# Side-chain swaps in a minibinder against a DUF1016 protein

The target was a DUF1016 domain-containing protein from Bacteroidales, and the sequence used may represent just one of its domains. The site was a largely helical surface with adjoining loops, mixing nonpolar patches with polar side chains.

Target sequence: MKENNITVDKAVQTIKGAILRAQAQASQSSNAIQLSLYYGIGRFVSINLQQAHWGTKALDNISDRLQRELPGLRGFSSGNLKKMRIFYEEWQCLSIGSPLANQLQQLENKIEEGVEIGERTLLCINRPIESADLRIEDFVGISFTHHMEILHKTTTLDERIYYIHQVNLHHWNKYVLRKYLSDDLYHHQGNMPNNFPKAIPDIKQSMKTISMFKDEYLLDFINTENLGQEVEDIDERVVEQEIVRNMRDFILQFGKDFIFMGNQYRVVLEGEEMFIDLLFFSRELAAMVAVELKYGKFKPSYLGQLCTYLQALDLTVKKPHENPSIGIVLCKEMNKAFVDIVVRNYDSPMGVATYKTKQDMPEELQKALPDLDKMKDLFCKSL

Starting binder, 63 residues: MTEELKKDLEKIKKVFGEDVEVLLAADFGDHFTMFLFKDQKTKKWYFLSFGPDGSVLELIQFS

The binder met the site through a helix and a four-stranded sheet. All structures and binding effects described here were computed, not observed in experiments. Each round applied swaps to the best design so far, called the reference.

## Round 1

K14R+L23R+P52I was predicted to weaken binding. Binder K14 had lain against target I111 and binder L23 against target I33, while P52 had no steady partner. The variant could not be placed reliably, so no single swap could be blamed. The starting design remained the reference.

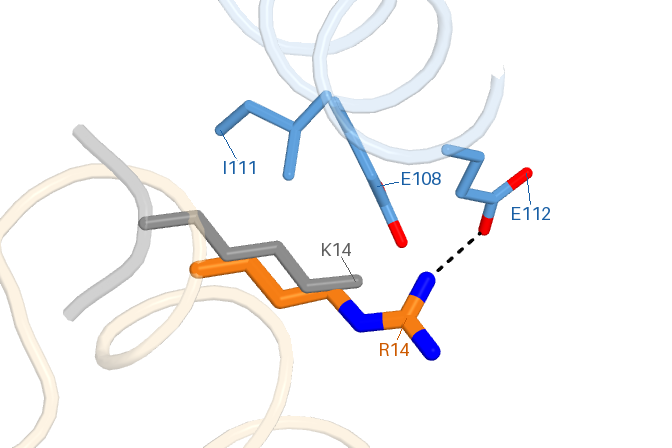
Binder swap K14R near target E108, I111 and E112, with the old side chain gray, the new one orange and target residues blue. Only one of the repeated predictions is pictured each time, with dashes for its possible hydrogen bonds; a bond that most other predictions lack is treated as absent in the text.

## Round 2

F47M was predicted to boost binding and became the reference. On the binder's third strand, methionine touched target S36 and Y39, just as phenylalanine had. Elsewhere, binder F16 reached target L104. A flexible chain may have fitted better than a rigid ring, though the unchanged partners left this unclear.

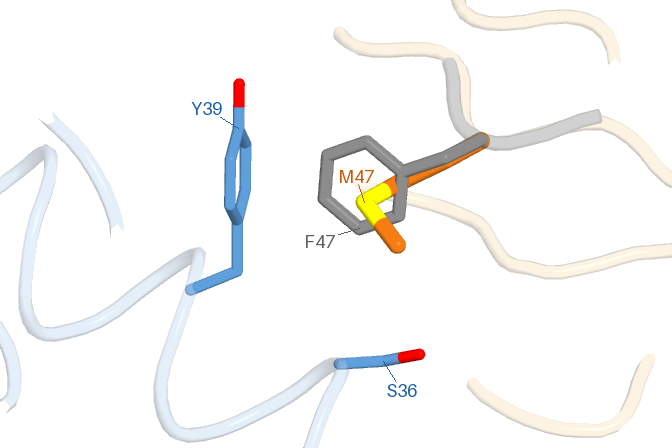
F47M beside target S36 and Y39.

## Round 3

With L24R, predicted affinity fell sharply, and the swap was dropped. The first-strand leucine had nestled against target A22 and S36, whereas the variant had no dependable pose. This snug spot probably could not accommodate a long, charged side chain.

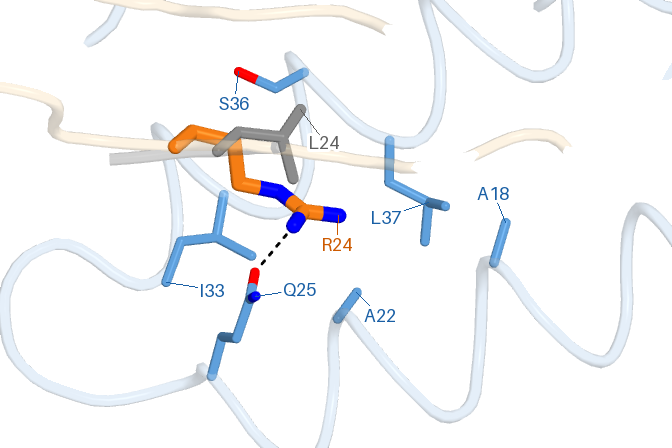
L24R among target A22, Q25, I33, S36 and L37.

## Round 4

G54Y+I60G was predicted to diminish binding greatly and was discarded. Binder G54, in a loop, had only grazed target E108, while binder I60 had rested on target Y39, L94 and S95. No trustworthy pose emerged. Either crowding the loop or stripping away the isoleucine's packing could have been responsible.

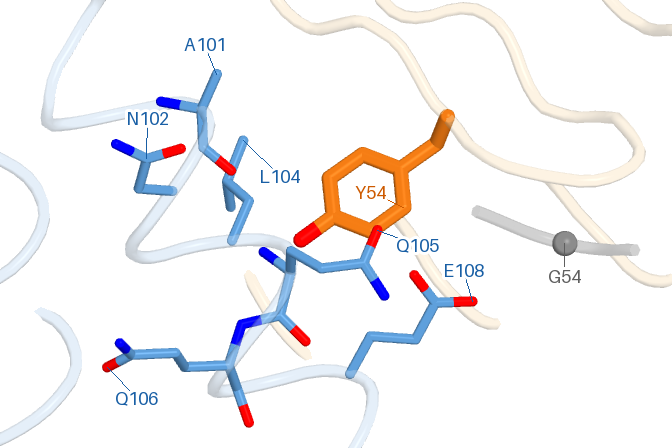
G54Y laid onto the earlier pose, near target L104, Q105 and E108.

## Round 5

The modelled interface deteriorated with K14E+L23K+S63N, leaving the reference unchanged. Binder position 14 left target I111 and merely brushed L107, and position 23 stayed marginal. The terminal asparagine touched target A132 but lacked the backbone hydrogen bond that serine had made to target L134. Binder F16 and V56 also lost contacts, so the cost may have been spread around.

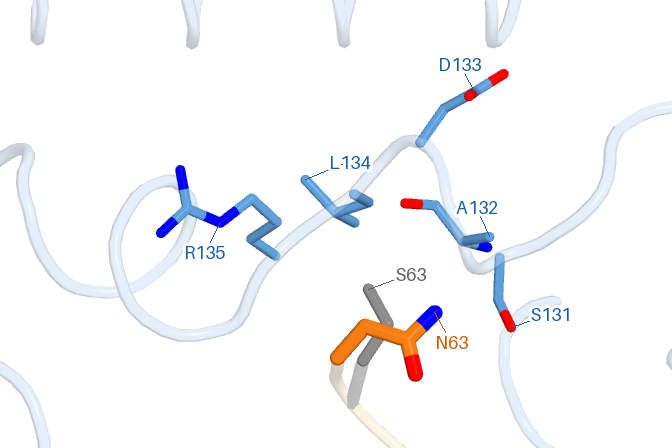
S63N near target A132, D133 and L134.

## Round 6

F28H was predicted to weaken binding severely and was rejected. The first-strand phenylalanine had sat among target T14, A18, G40, I41 and F44; with histidine, the binder's placement became uncertain. A smaller, more polar ring probably served this mostly nonpolar pocket poorly.

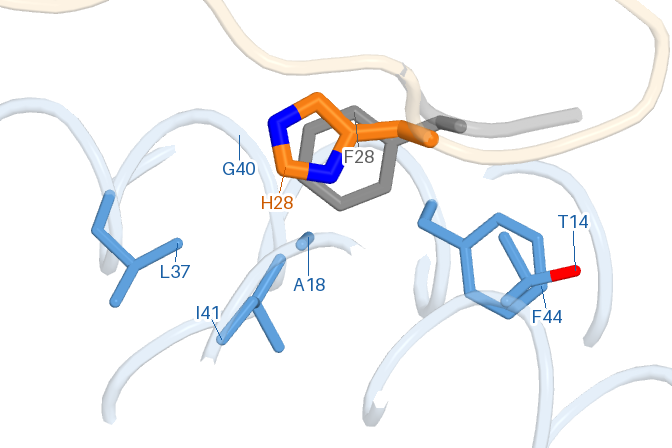
F28H laid onto the earlier pose, among target T14, A18, G40, I41 and F44.

## Round 7

Predicted affinity fell steeply with F28H+F32M+I60T, which was not kept. Besides altering binder F28 and I60, it removed the F32 ring from target G40, R43, F44 and I47. No reliable pose resulted. Since F28H alone had been very costly, little could be learned about its companions.

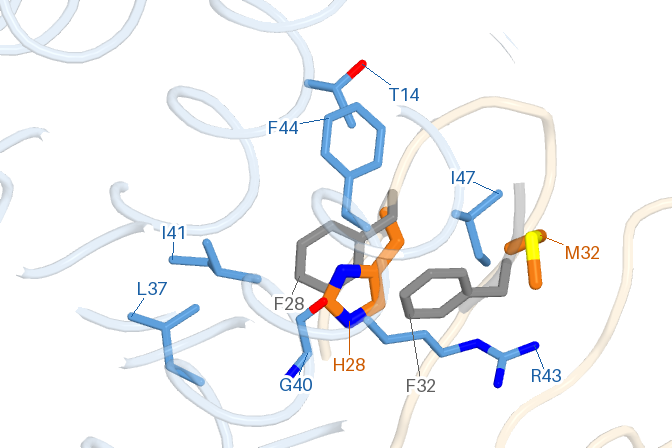
F28H and F32M laid onto the earlier pose, near target G40, I41, R43, F44 and I47.

## Round 8

The modelled interface improved with L23K+L36F+L59I, and all three swaps were carried forward. Binder K23 hardly met the target. Binder F36 kept the leucine's contacts with target A32 and S36 and also reached I136. Binder L59 had leaned on target L100 and A101; I59 touched target I96 and L100 and restored the starting design's backbone hydrogen bonds to target S95 and I96.

The larger ring may have bridged two patches, and β-branched isoleucine may have steadied the edge strand, but neither was tested alone.

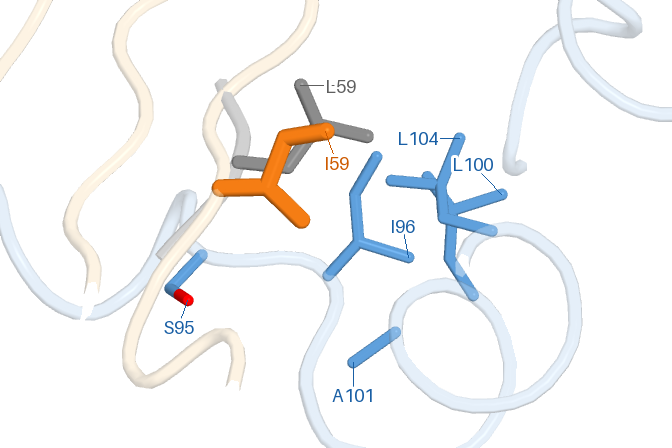
L59I near target S95, I96, L100 and A101.

## Round 9

K44L+Q61R was predicted to strengthen binding and gave the next reference. Binder K44 had skimmed target N126, and L44 had no consistent partner. Binder Q61 had hydrogen-bonded to the backbone of target N126; R61 bonded to that of I125 instead and lay against target I129.

On the binder's helix, K11 and K14 traded target E108 and I111 for salt bridges to E116 and E119, respectively. Arginine's reach may have helped, although the two swaps were not separated.

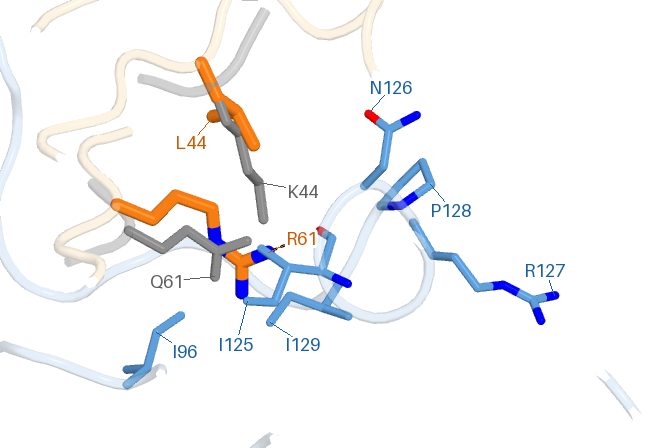
Q61R and K44L near target I125, N126 and I129.

## Round 10

R61K was predicted to diminish binding, so arginine stayed. Lysine still touched target I129 but lost the hydrogen bond to the I125 backbone, and the salt bridges from binder K11 and K14 disappeared. Positive charge alone seemed insufficient; arginine's longer side chain, with more hydrogen-bond donors, probably reached the backbone better.

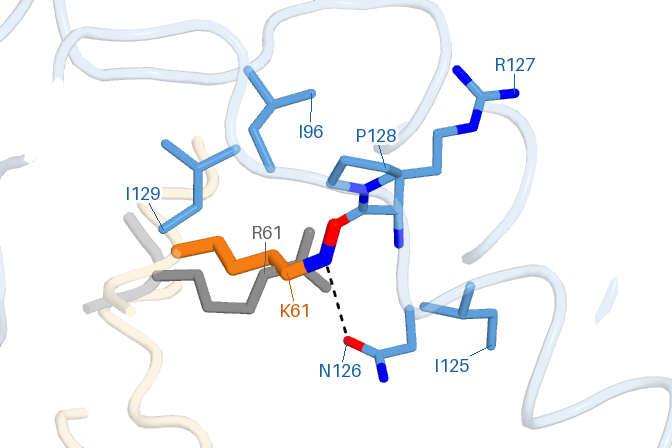
R61K near target I125, N126 and I129.

## Round 11

The modelled interface deteriorated badly with F28V+S49K+R61L, and the reference stood. The swaps shrank the side chain in the pocket by target F44, put a positive charge where binder S49 had grazed target R43, and removed the donor to the target I125 backbone. Any of these might have contributed, and no credible pose was available to distinguish them.

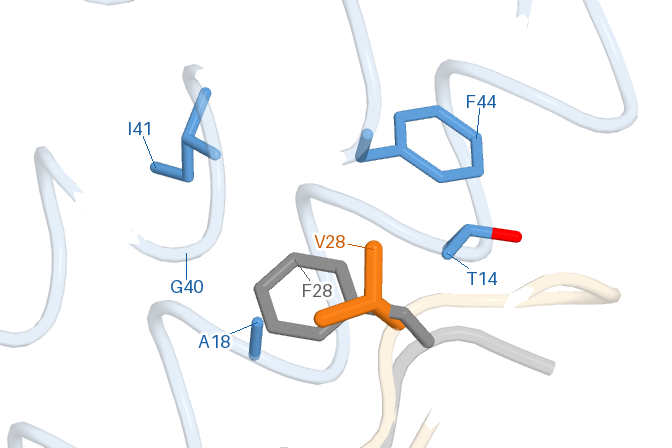
F28V laid onto the earlier pose, among target T14, A18, G40, I41 and F44.

## Round 12

For F28P+I60V, predicted affinity fell a long way, and neither swap was retained. The pose was again unresolved. Proline lacked the ring that had covered target I41 and F44 and could also have disrupted the strand. Valine offered less surface to target Y39 and L94, but its own effect was unknown.

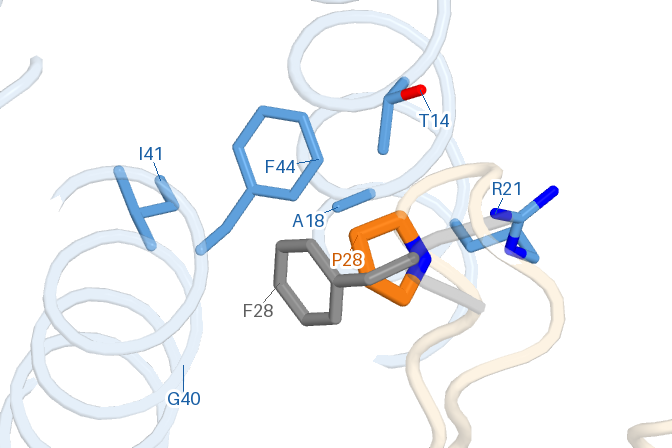
F28P laid onto the earlier pose, near target T14, A18, I41 and F44.

## Round 13

F50L was predicted to weaken binding markedly and was set aside. The third-strand phenylalanine had pressed against target L122, whereas leucine found no steady partner. The binder shifted and lost its salt bridges to target E116 and E119. Despite fresh contacts elsewhere, the result suggested that the ring's reach helped hold the arrangement together.

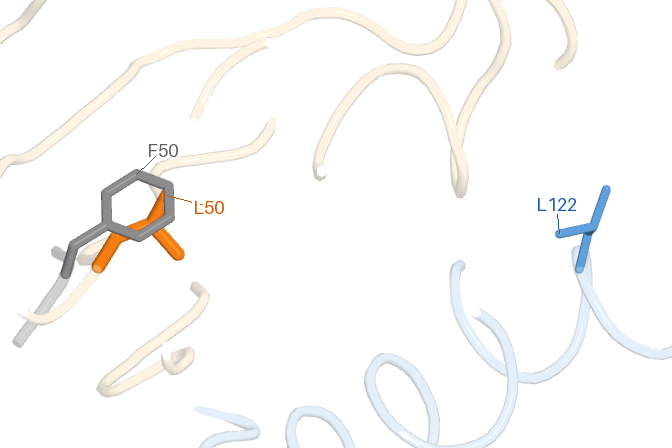
F50L beside target L122.

## Round 14

F16L+L24I was predicted to diminish binding substantially and went no further. Binder F16 had touched target L122, and binder L24 had fitted against target A22, S36 and L37. The variant lacked a convincing pose. Both swaps preserved hydrophobicity, so size or shape probably mattered at one or both positions.

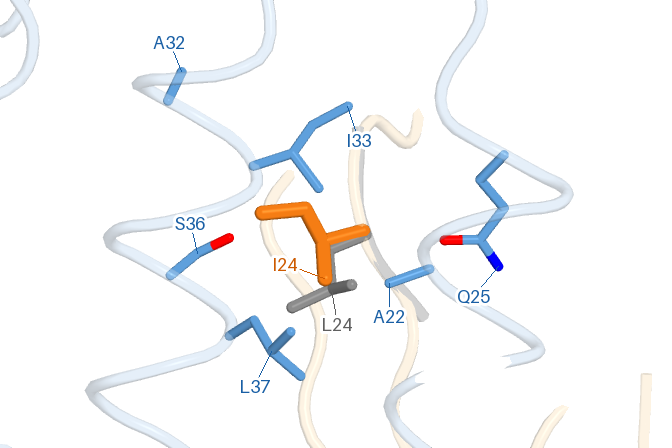
L24I laid onto the earlier pose, near target A22, I33, S36 and L37.

## Round 15

With I59H, the modelled interface deteriorated greatly, so isoleucine was kept. Histidine touched target L100 and I125 but gave up packing with I96 and the backbone hydrogen bonds to target S95 and I96. Binder K11 also lost its salt bridge. The polar ring probably sat poorly among these aliphatic residues and displaced the strand.

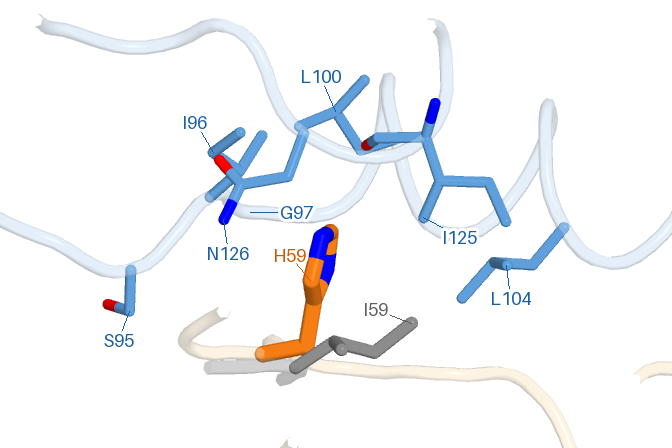
I59H among target S95, I96, L100 and I125.

## Round 16

Predicted affinity fell heavily with F16L+L24S+F62K, and the swaps were not adopted. The binder took a different pose. Its position 16 moved from target L122 to L107, and position 62 left target L134, I136 and F139 for I96. Binder S24 hydrogen-bonded to target S36 and the A32 backbone, but these bonds apparently did not make up for the nonpolar packing lost across the three positions.

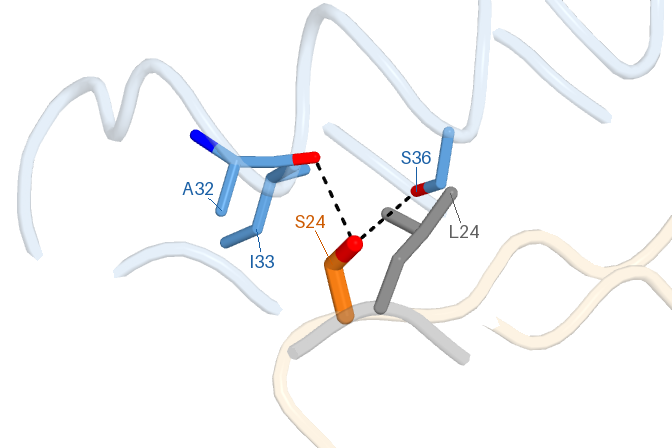
L24S near target A32, I33 and S36, with the old binder laid onto the new pose.

## The best design

The round 9 design was best overall, carrying L23K+L36F+K44L+F47M+L59I+Q61R. It had a confidently modelled interface and was predicted to bind far more strongly than the start.

Final sequence: MTEELKKDLEKIKKVFGEDVEVKLAADFGDHFTMFFFKDQKTKLWYMLSFGPDGSVLEIIRFS

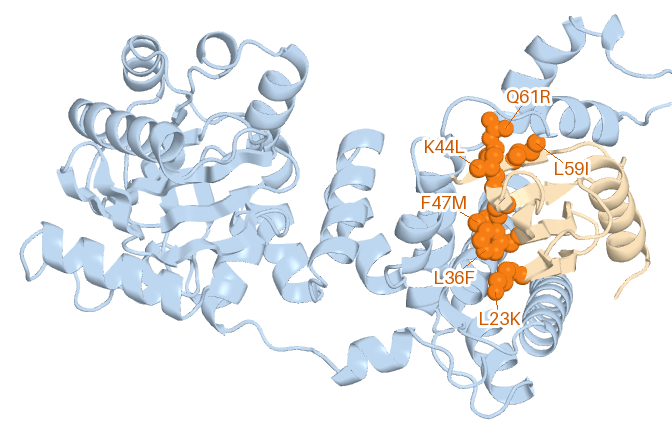
The final complex, with the target pale blue, the binder pale orange and side chains that differ from the start as orange spheres.

## What the target wants

The predictions favored shape-matched nonpolar packing. The clearest cases were binder F28 in the pocket by target I41 and F44, binder L24 against target A22 and L37, and binder F50 on target L122. Methionine was preferred to phenylalanine at binder position 47. Binder F16, F32, F36, I60 and F62 extended the packing, but were only ever changed alongside other residues.

Along the edge strand, the predictions favored aliphatic binder I59, paired with the target backbone at S95 and I96, and binder R61 reaching the backbone of target I125. Salt bridges from binder K11 and K14 to target E116 and E119 accompanied the best pose. So did binder E58's bonds to target Y39, R43 and Y88, though that residue was never varied.

The predictions argued against arginine at binder position 24, histidine at 28 or 59, leucine at 50 and lysine at 61. Even swaps that preserved charge or hydrophobicity could cost predicted affinity when they shortened a side chain's reach.